The target is a Bacteroidota protein annotated as "plasmid stabilization system".

Target sequence: MSYRYIYDPVALNEFKDAISWYLERSELAAEGFIKEVNEKLAVICNNPFRFRNTYQYYREISLKKYPYYIVYLVDEVKKVVVVSSVYHHKRKPQKKYRK

Starting minibinder sequence: MDELIKKRLAKAKEMIEEYEKKHSGIALRMFKLINKVAADAFEAGDKESAINYSELFLLATADAEDIKDLRKEYKKLFNELMS

Modelled complex:
Amino acid sequence: MSYRYIYDPVALNEFKDAISWYLERSELAAEGFIKEVNEKLAVICNNPFRFRNTYQYYREISLKKYPYYIVYLVDEVKKVVVVSSVYHHKRKPQKKYRK
Amino acid sequence: MDELIKKRLAKAKEMIEEYEKKHSGIALRMFKLINKVAADAFEAGDKESAINYSELFLLATADAEDIKDLRKEYKKLFNELMS
């Protein structure tokens, strides 16, 4: 049984900002970024507990082609993955988690 | 469902092209890109991704004043699909 996902407002803004950044530089890069995020979210939703717990209940997966990772929480009762961050590798670690 | 998705994507493409005649900006460029990615997913048979990309557009452009009218019309089409 696969999960569905929703975006936390912070994650949505981070994703939007990243798309804008790539779009200003290369439409192909922006397109690839959007596609890889979608691919990783599908992987997460098919097996939400597959990837390691990095801080309390947060889990993360890295993109292969881009210096970002997706941080998420899993709601087992509602069968929902909450995308908590689309986070650039070089940002401070404490900004990627929220309590 | 296939016919509704196809009709929505075609209508969205028409709306974007018409809007581009009078406007430019990062939000419109993002809308155009996301709709293209949704259409590509649909053509590849990945209808779930096509719907997810369409929703991403609505979420990512919620505060974009320069495409507010375009976004409002697109939201109507999306809601018809999901109803």
């Amino acid at each position: 049984m696969s999960y569905r996902y929703i975006y936390d407002p912070v994650a949505l803004n981070e994703f939007k900002d990243a798309i804008s950044w790539y779009l200003e530089r290369s439409e192909l890069a922006a397109e690839g970024f959007i596609k890889e995020v979608n691919e990783k979210l599908a992987v997460i939703c098919n097996n939400p507990f597959r990837f390691r717990n990095t801080y309390q209940y947060y889990r993360e997966i890295s993109l292969k082609k881009y210096p970002y990772y997706i941080v998420y929480l899993v709601d087992e009762v509602k069968k929902v993955v909450v995308v908590s961050s689309v986070y650039h590798h070089k940002r401070k670690p404490q900004k990627k988690y929220r309590k | 469902m296939d016919e509704l998705i196809k009709k929505r994507l075609a209508k969205a493409k028409e709306m974007i092209e018409e809007y581009e005649k009078k406007h430019s900006g990062i939000a419109l460029r993002m809308f155009k890109l996301i709709n293209k990615v949704a259409a590509d997913a649909f053509e590849a048979g990945d209808k779930e991704s096509a719907i997810n990309y369409s929703e991403l557009f609505l979420l990512a452009t919620a505060d974009a004043e320069d495409i507010k009218d375009l976004r409002k019309e697109y939201k109507k089409l999306f809601n018809e699909l999901m109803s």

All structures and binding effects described here were computed, not measured.

The first mutant carried L56A in binder helix 3, where leucine had rested against target Y7 and F15. Predicted binding went down relative to the starting design, which remained the template. Alanine only grazed Y7 and L12, and binder L59 also lost Y7. A methyl group was probably too small to fill this hydrophobic patch.

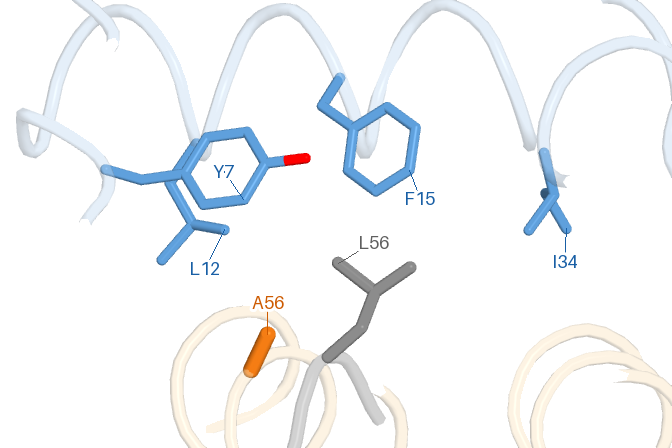
L56A beside target Y7, L12, F15 and I34, with the old side chain gray, the new one orange and target residues blue. Dashes in these pictures mark polar contacts in a single prediction; the text follows the consensus of the predictions, so the two can differ.

R8N replaced a helix 1 arginine that had no lasting contact with the target. Under this substitution, the predicted interaction was favoured, and the mutant became the template. Asparagine made no contact either. Elsewhere, binder D40 gained a salt bridge to target K35 and binder L56 lost Y7, but these shifts did not clearly explain the gain.

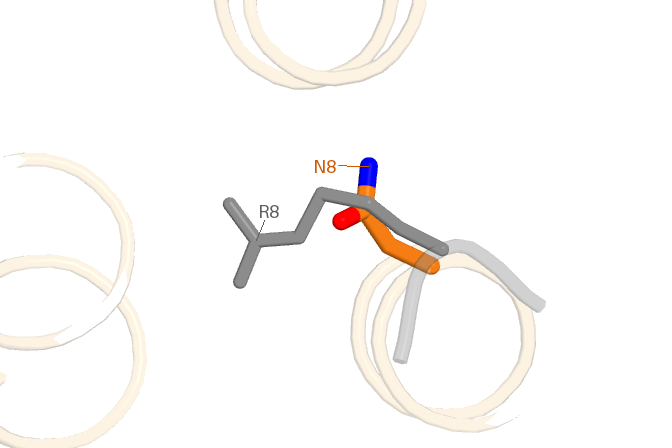
R8N, with no target residue close enough to draw.

M30S and V37D in helix 2 came with Y53L in helix 3. On the target, M30 had touched I19 and S20, V37 had touched K35, and Y53 had covered I34 and N38, hydrogen bonding to the latter. Modelled binding fell, so the template stayed. Serine scarcely reached I19 and L23, aspartate sat against the similarly charged E31, and leucine kept only nonbonded contact with N38. Lost packing, charge repulsion and the missing hydrogen bond could each have contributed.

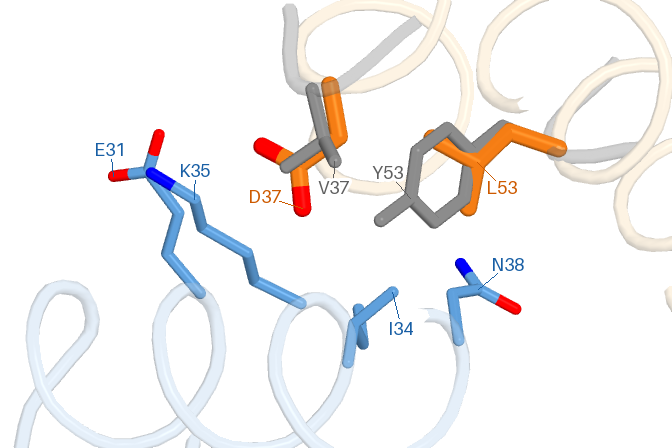
V37D and Y53L near target E31, I34, K35 and N38.

The next mutant combined M30L, S49E and Y53R. M30 had lain against target I19 and S20, while S49 and Y53 in helix 3 had hydrogen bonded to N38, with Y53 also covering I34. This sequence was predicted to bind far more loosely and was dropped. E49 and R53 each hydrogen bonded to target Y5 and N38, but R53 missed I34, L30 kept only I19, and binder L59 lost Y7. The added polar bonds apparently could not make up for poorer packing.

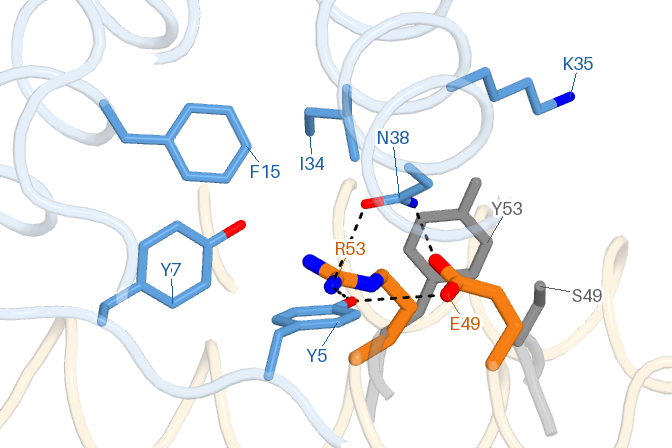
Y53R and S49E among target Y5, Y7, I34 and N38.

R29I in helix 2 was paired with L59F in helix 3. R29 had leaned on target L23 and hydrogen bonded to its backbone, and L59 had touched Y7 and L12. The prediction flagged a large affinity loss, leaving the template in place. Isoleucine kept the L23 contact without the hydrogen bond, while phenylalanine met L12 and N13 and left Y7. The ring may have fitted poorly, though the pair did not separate the two effects.

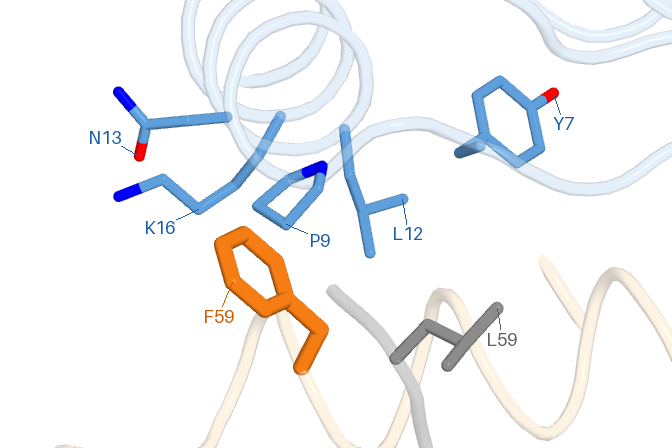
L59F near target Y7, L12 and N13.

M1S at the N-terminus, D40E in helix 2 and R71Q in helix 4 came next. Only D40 had engaged the target, forming a salt bridge with K35 while lying near the acidic E31. Predicted binding was up on the template, and all three substitutions were carried forward. E40 had the same partners, and S1 and Q71 had none. Glutamate's longer reach might have helped, but the contacts did not reveal the source of the gain.

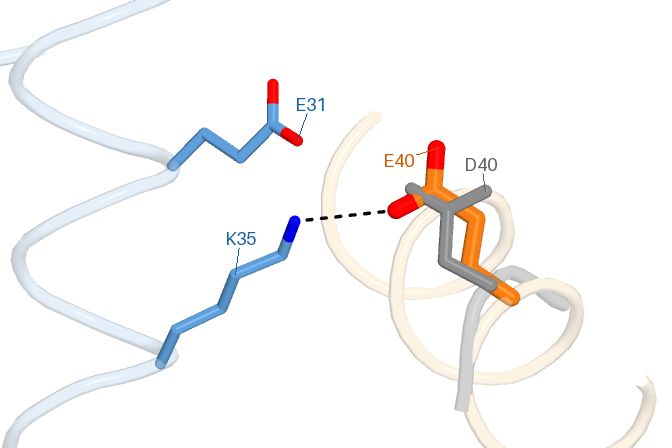
D40E beside target E31 and K35.

K13E in helix 1 and E65K in the loop after helix 3 reversed two charges, neither in steady contact with the target. The modelled interaction was essentially unaffected, and the template was kept. Both new side chains also stayed clear of the interface, and their charge changes cancelled overall.

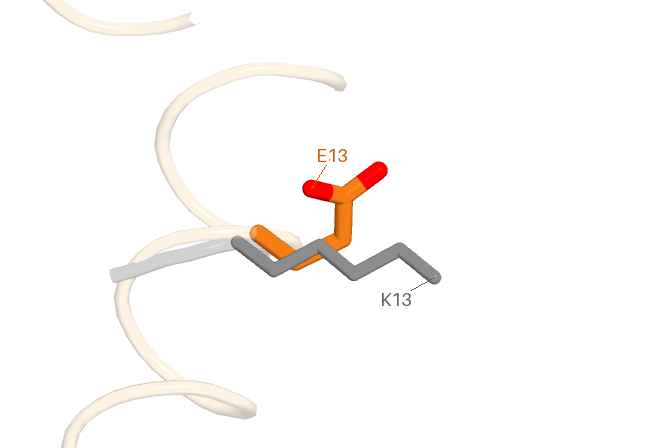
K13E, with no target residue within drawing range.

A27P changed an alanine early in helix 2 that had not engaged the target. Computed binding stayed put, and so did the template. Proline made no contact, although neighbouring I26 picked up target S20. Proline is often tolerated in a helix's first turn, which may explain why it cost little.

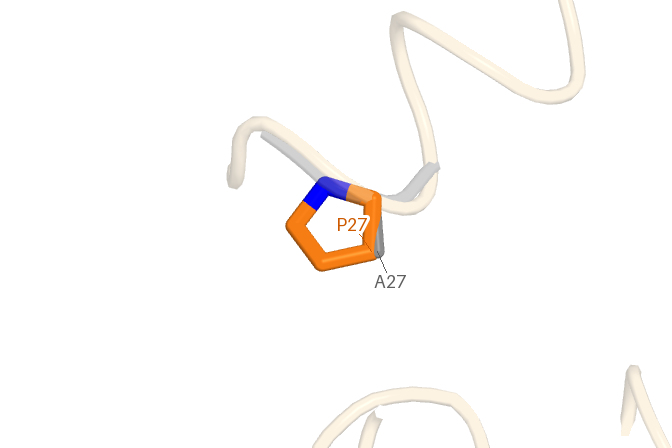
A27P, with no target residue near enough to show.

E40D and Q71H revisited two altered positions. E40 had paired with target K35 near E31, whereas Q71 had no target partner. This sequence was predicted to bind about as tightly as the template and was not adopted. Aspartate lost the salt bridge and stayed near E31, while histidine made no contact. That bridge therefore seemed to contribute little.

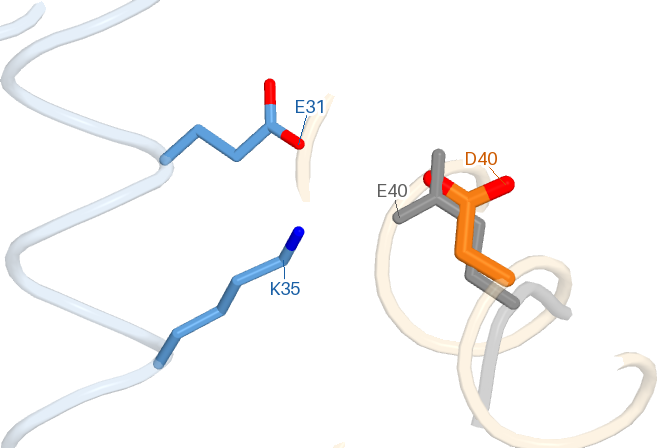
E40D near target E31 and K35.

M30Y, L33H and I34L altered helix 2 together. Binder M30 had touched target I19 and S20, binder L33 had covered A30, E31 and I34, and the binder's own I34 had just brushed the target's I34. The calculation flagged a large loss of affinity, and the mutant was discarded. It could not be placed on the target reliably, so its contacts were unknown. A bulky tyrosine and a polar histidine may have disrupted the aliphatic face of the helix.

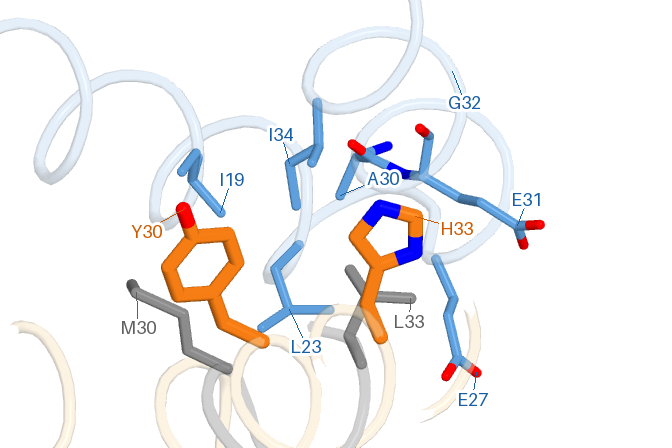
L33H and M30Y laid onto the earlier design's pose, near target I19, L23, A30, E31 and I34.

E65K was then tried alone, at a loop position without a regular target partner. Predicted binding was flat against the template, which was retained. Lysine likewise stayed off the target, suggesting that the charge here mattered little.

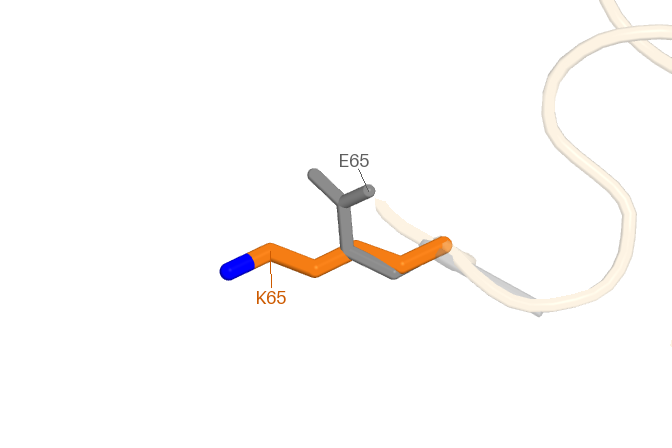
E65K, with no target residue close enough to appear.

L56M replaced the helix 3 leucine that, in this template, touched target F15. With methionine, the predicted interaction was strongly disfavoured, and leucine stayed. M56 kept F15 and reached target I34, but binder L59 lost Y7. As alanine had also fared worse, this site probably needed leucine's particular shape as well as its hydrophobicity.

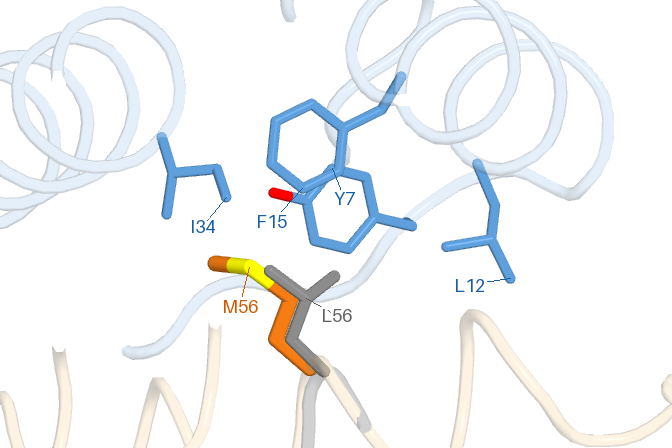
L56M among target Y7, L12, F15 and I34.

L56Y put an aromatic ring in place of the same leucine beside target F15. Modelled binding went down, and the template was unchanged. Tyrosine spread across Y7, L12, F15 and I19, so the decline was not for lack of contact. Its bulk or its hydroxyl may have been awkward in a site better matched to leucine.

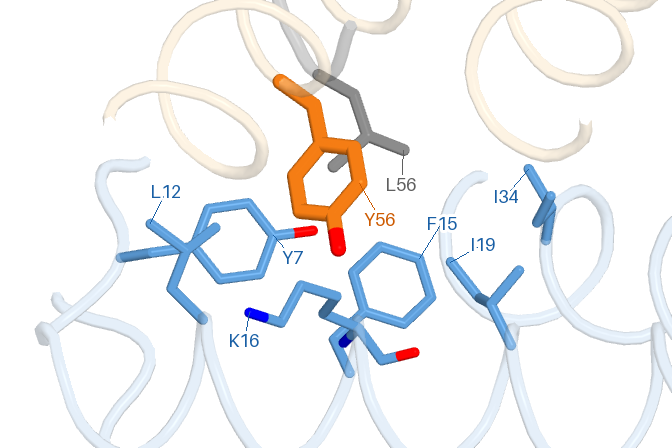
L56Y surrounded by target Y7, L12, F15 and I19.

N35R changed a helix 2 asparagine that had no persistent target contact. The resulting sequence had about the same predicted affinity and did not replace the template. Arginine found no partner either, so its added charge presumably had little to act on.

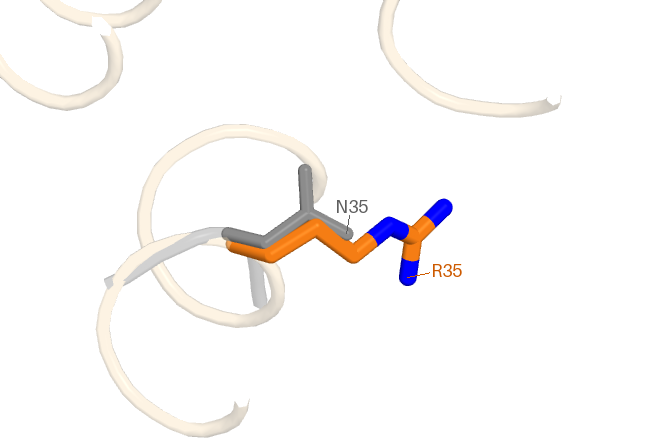
N35R, with no target residue nearby to draw.

L33F, E40P and L56F were introduced together. On the target, L33 had covered A30, E31 and I34, E40 had paired with K35, and L56 had touched F15. A large affinity loss was predicted, and none was kept. F33 gained L23 and E27 but left I34, P40 lost contact, and F56 spread over Y7, L12, F15, K16 and I19 while binder L59 lost Y7. The rings may have crowded the interface, and proline this far into helix 2 may have distorted it.

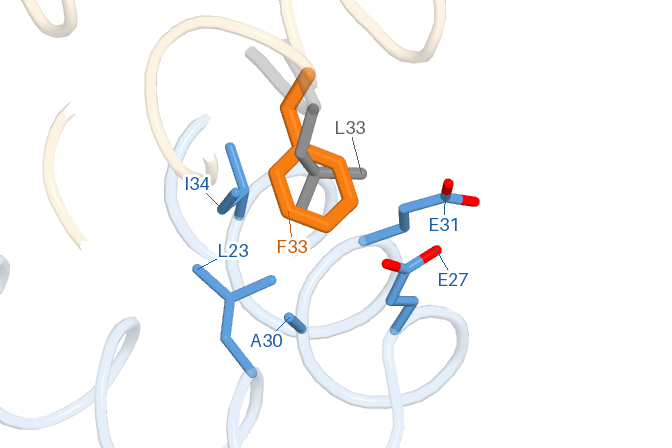
L33F beside target L23, E27, A30, E31 and I34.

K11L in helix 1 and L70M in helix 4 changed residues lying away from the interface. Computed binding rose, and this mutant became the template. Neither new residue touched the target. However, binder L33 gained target L23, N52 hydrogen bonded to N38, and I26 picked up S20 as M30 lost it. A subtle repacking of the binder may have adjusted its binding face, though neither substitution could be credited alone.

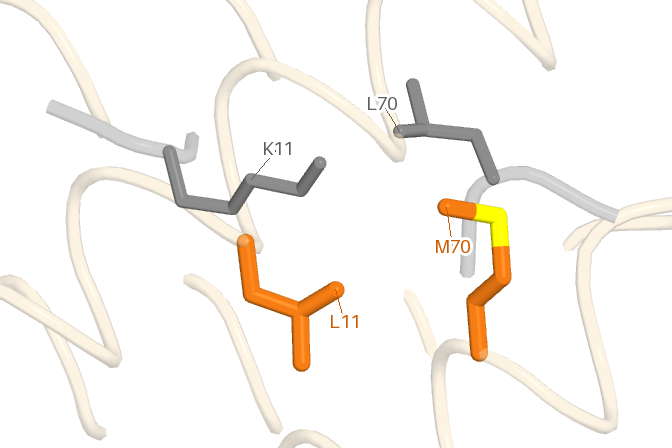
K11L and L70M, with no target residue in drawing range.

E40I was combined with L59V. In this template E40 lay near target E31 without its salt bridge, and L59 touched Y7 and L12. The predicted interaction was heavily disfavoured, so the template stood. I40 only skimmed E31 and K35, and V59 kept L12 but missed Y7. Phenylalanine at 59 had also missed Y7, making that contact a plausible factor, although both mutants carried another substitution.

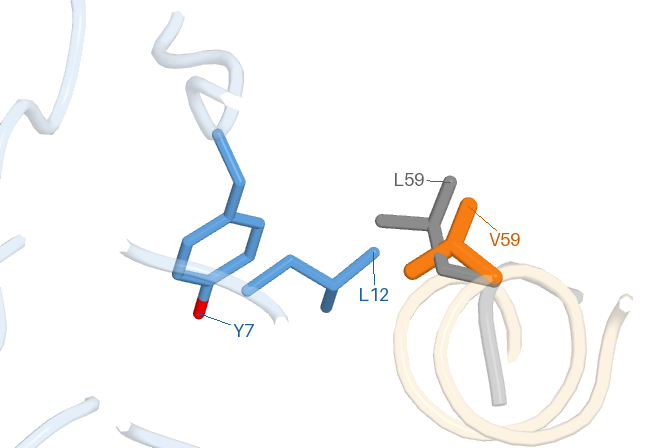
L59V next to target Y7 and L12.

L33W, E40K and S49T followed. L33 had covered target L23, A30, E31 and I34, E40 had been near E31, and S49 had hydrogen bonded to N38. Predicted binding declined, and the mutant was set aside. Tryptophan added E27 to leucine's partners, but K40 and T49 engaged nothing. Binder K36 lost its salt bridge to E31, V37 lost E31, and I26 left L23. The large ring may have displaced its neighbours, and the lost S49 bond may also have counted.

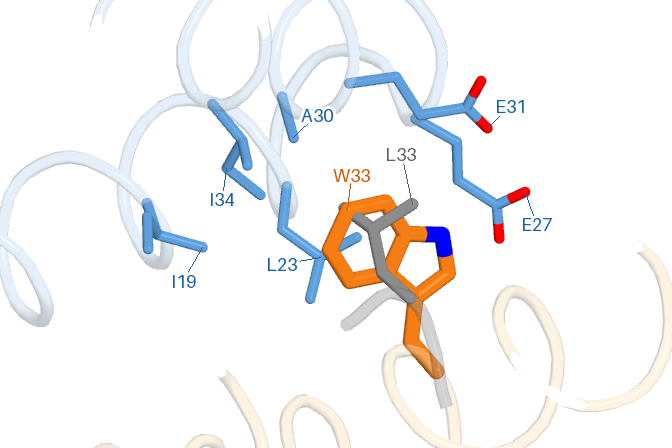
L33W among target L23, E27, A30, E31 and I34.

R29A and L33I changed helix 2, where R29 had touched target L23 and bonded to its backbone, and L33 had covered L23, A30, E31 and I34. This sequence was expected to bind with much the same tightness, and the template was retained. Alanine still touched L23, and isoleucine kept all of leucine's partners except A30. The arginine's hydrogen bond thus appeared dispensable, which pointed tentatively to L59F in the earlier R29I pairing.

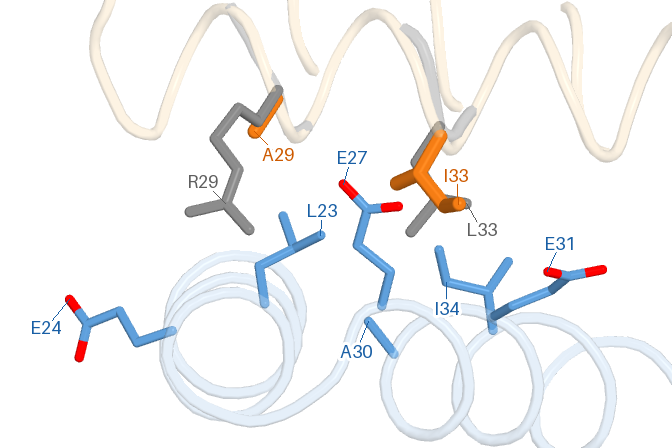
L33I and R29A near target L23, A30, E31 and I34.

The best design was the template carrying M1S, R8N, K11L, D40E, L70M and R71Q. It was predicted to bind far better than the start, with a confidently modelled interface.

Final sequence: SDELIKKNLALAKEMIEEYEKKHSGIALRMFKLINKVAAEAFEAGDKESAINYSELFLLATADAEDIKDMQKEYKKLFNELMS

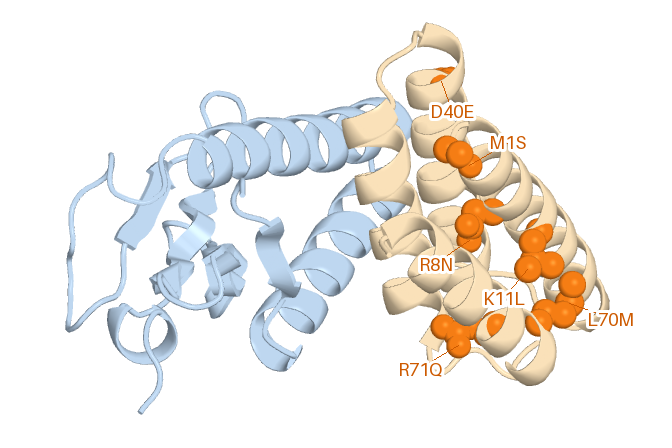
The final complex, with the target pale blue, the binder pale orange and side chains differing from the start as orange spheres.

The predictions favoured a binder that met this target with medium-sized hydrophobic side chains on helices 2 and 3. Position 56 preferred leucine against target F15 over alanine, methionine or tyrosine. Leucine also suited position 59, against Y7 and L12, and every mutant that lost its Y7 contact fared worse. On helix 2, the favoured arrangement had I26 on target S20 and L23, M30 on K16 and I19, leucine or isoleucine at 33 against L23, E31 and I34, and V37 on E31 and K35. Polar support came from binder K36 pairing with E31, and from S49, N52 and Y53 hydrogen bonding to N38, with the tyrosine also covering I34. Either acidic residue served at 40, and arginine seemed optional at 29.

The models argued against aromatic rings at 30, 33, 56 and 59, an acid at 37, proline at 40, and giving up packing for extra hydrogen bonds, although most of that evidence came from combined substitutions. Broader contact did not guarantee better predicted binding. The gains came from mutants that preserved the hydrophobic face and mostly changed residues away from it.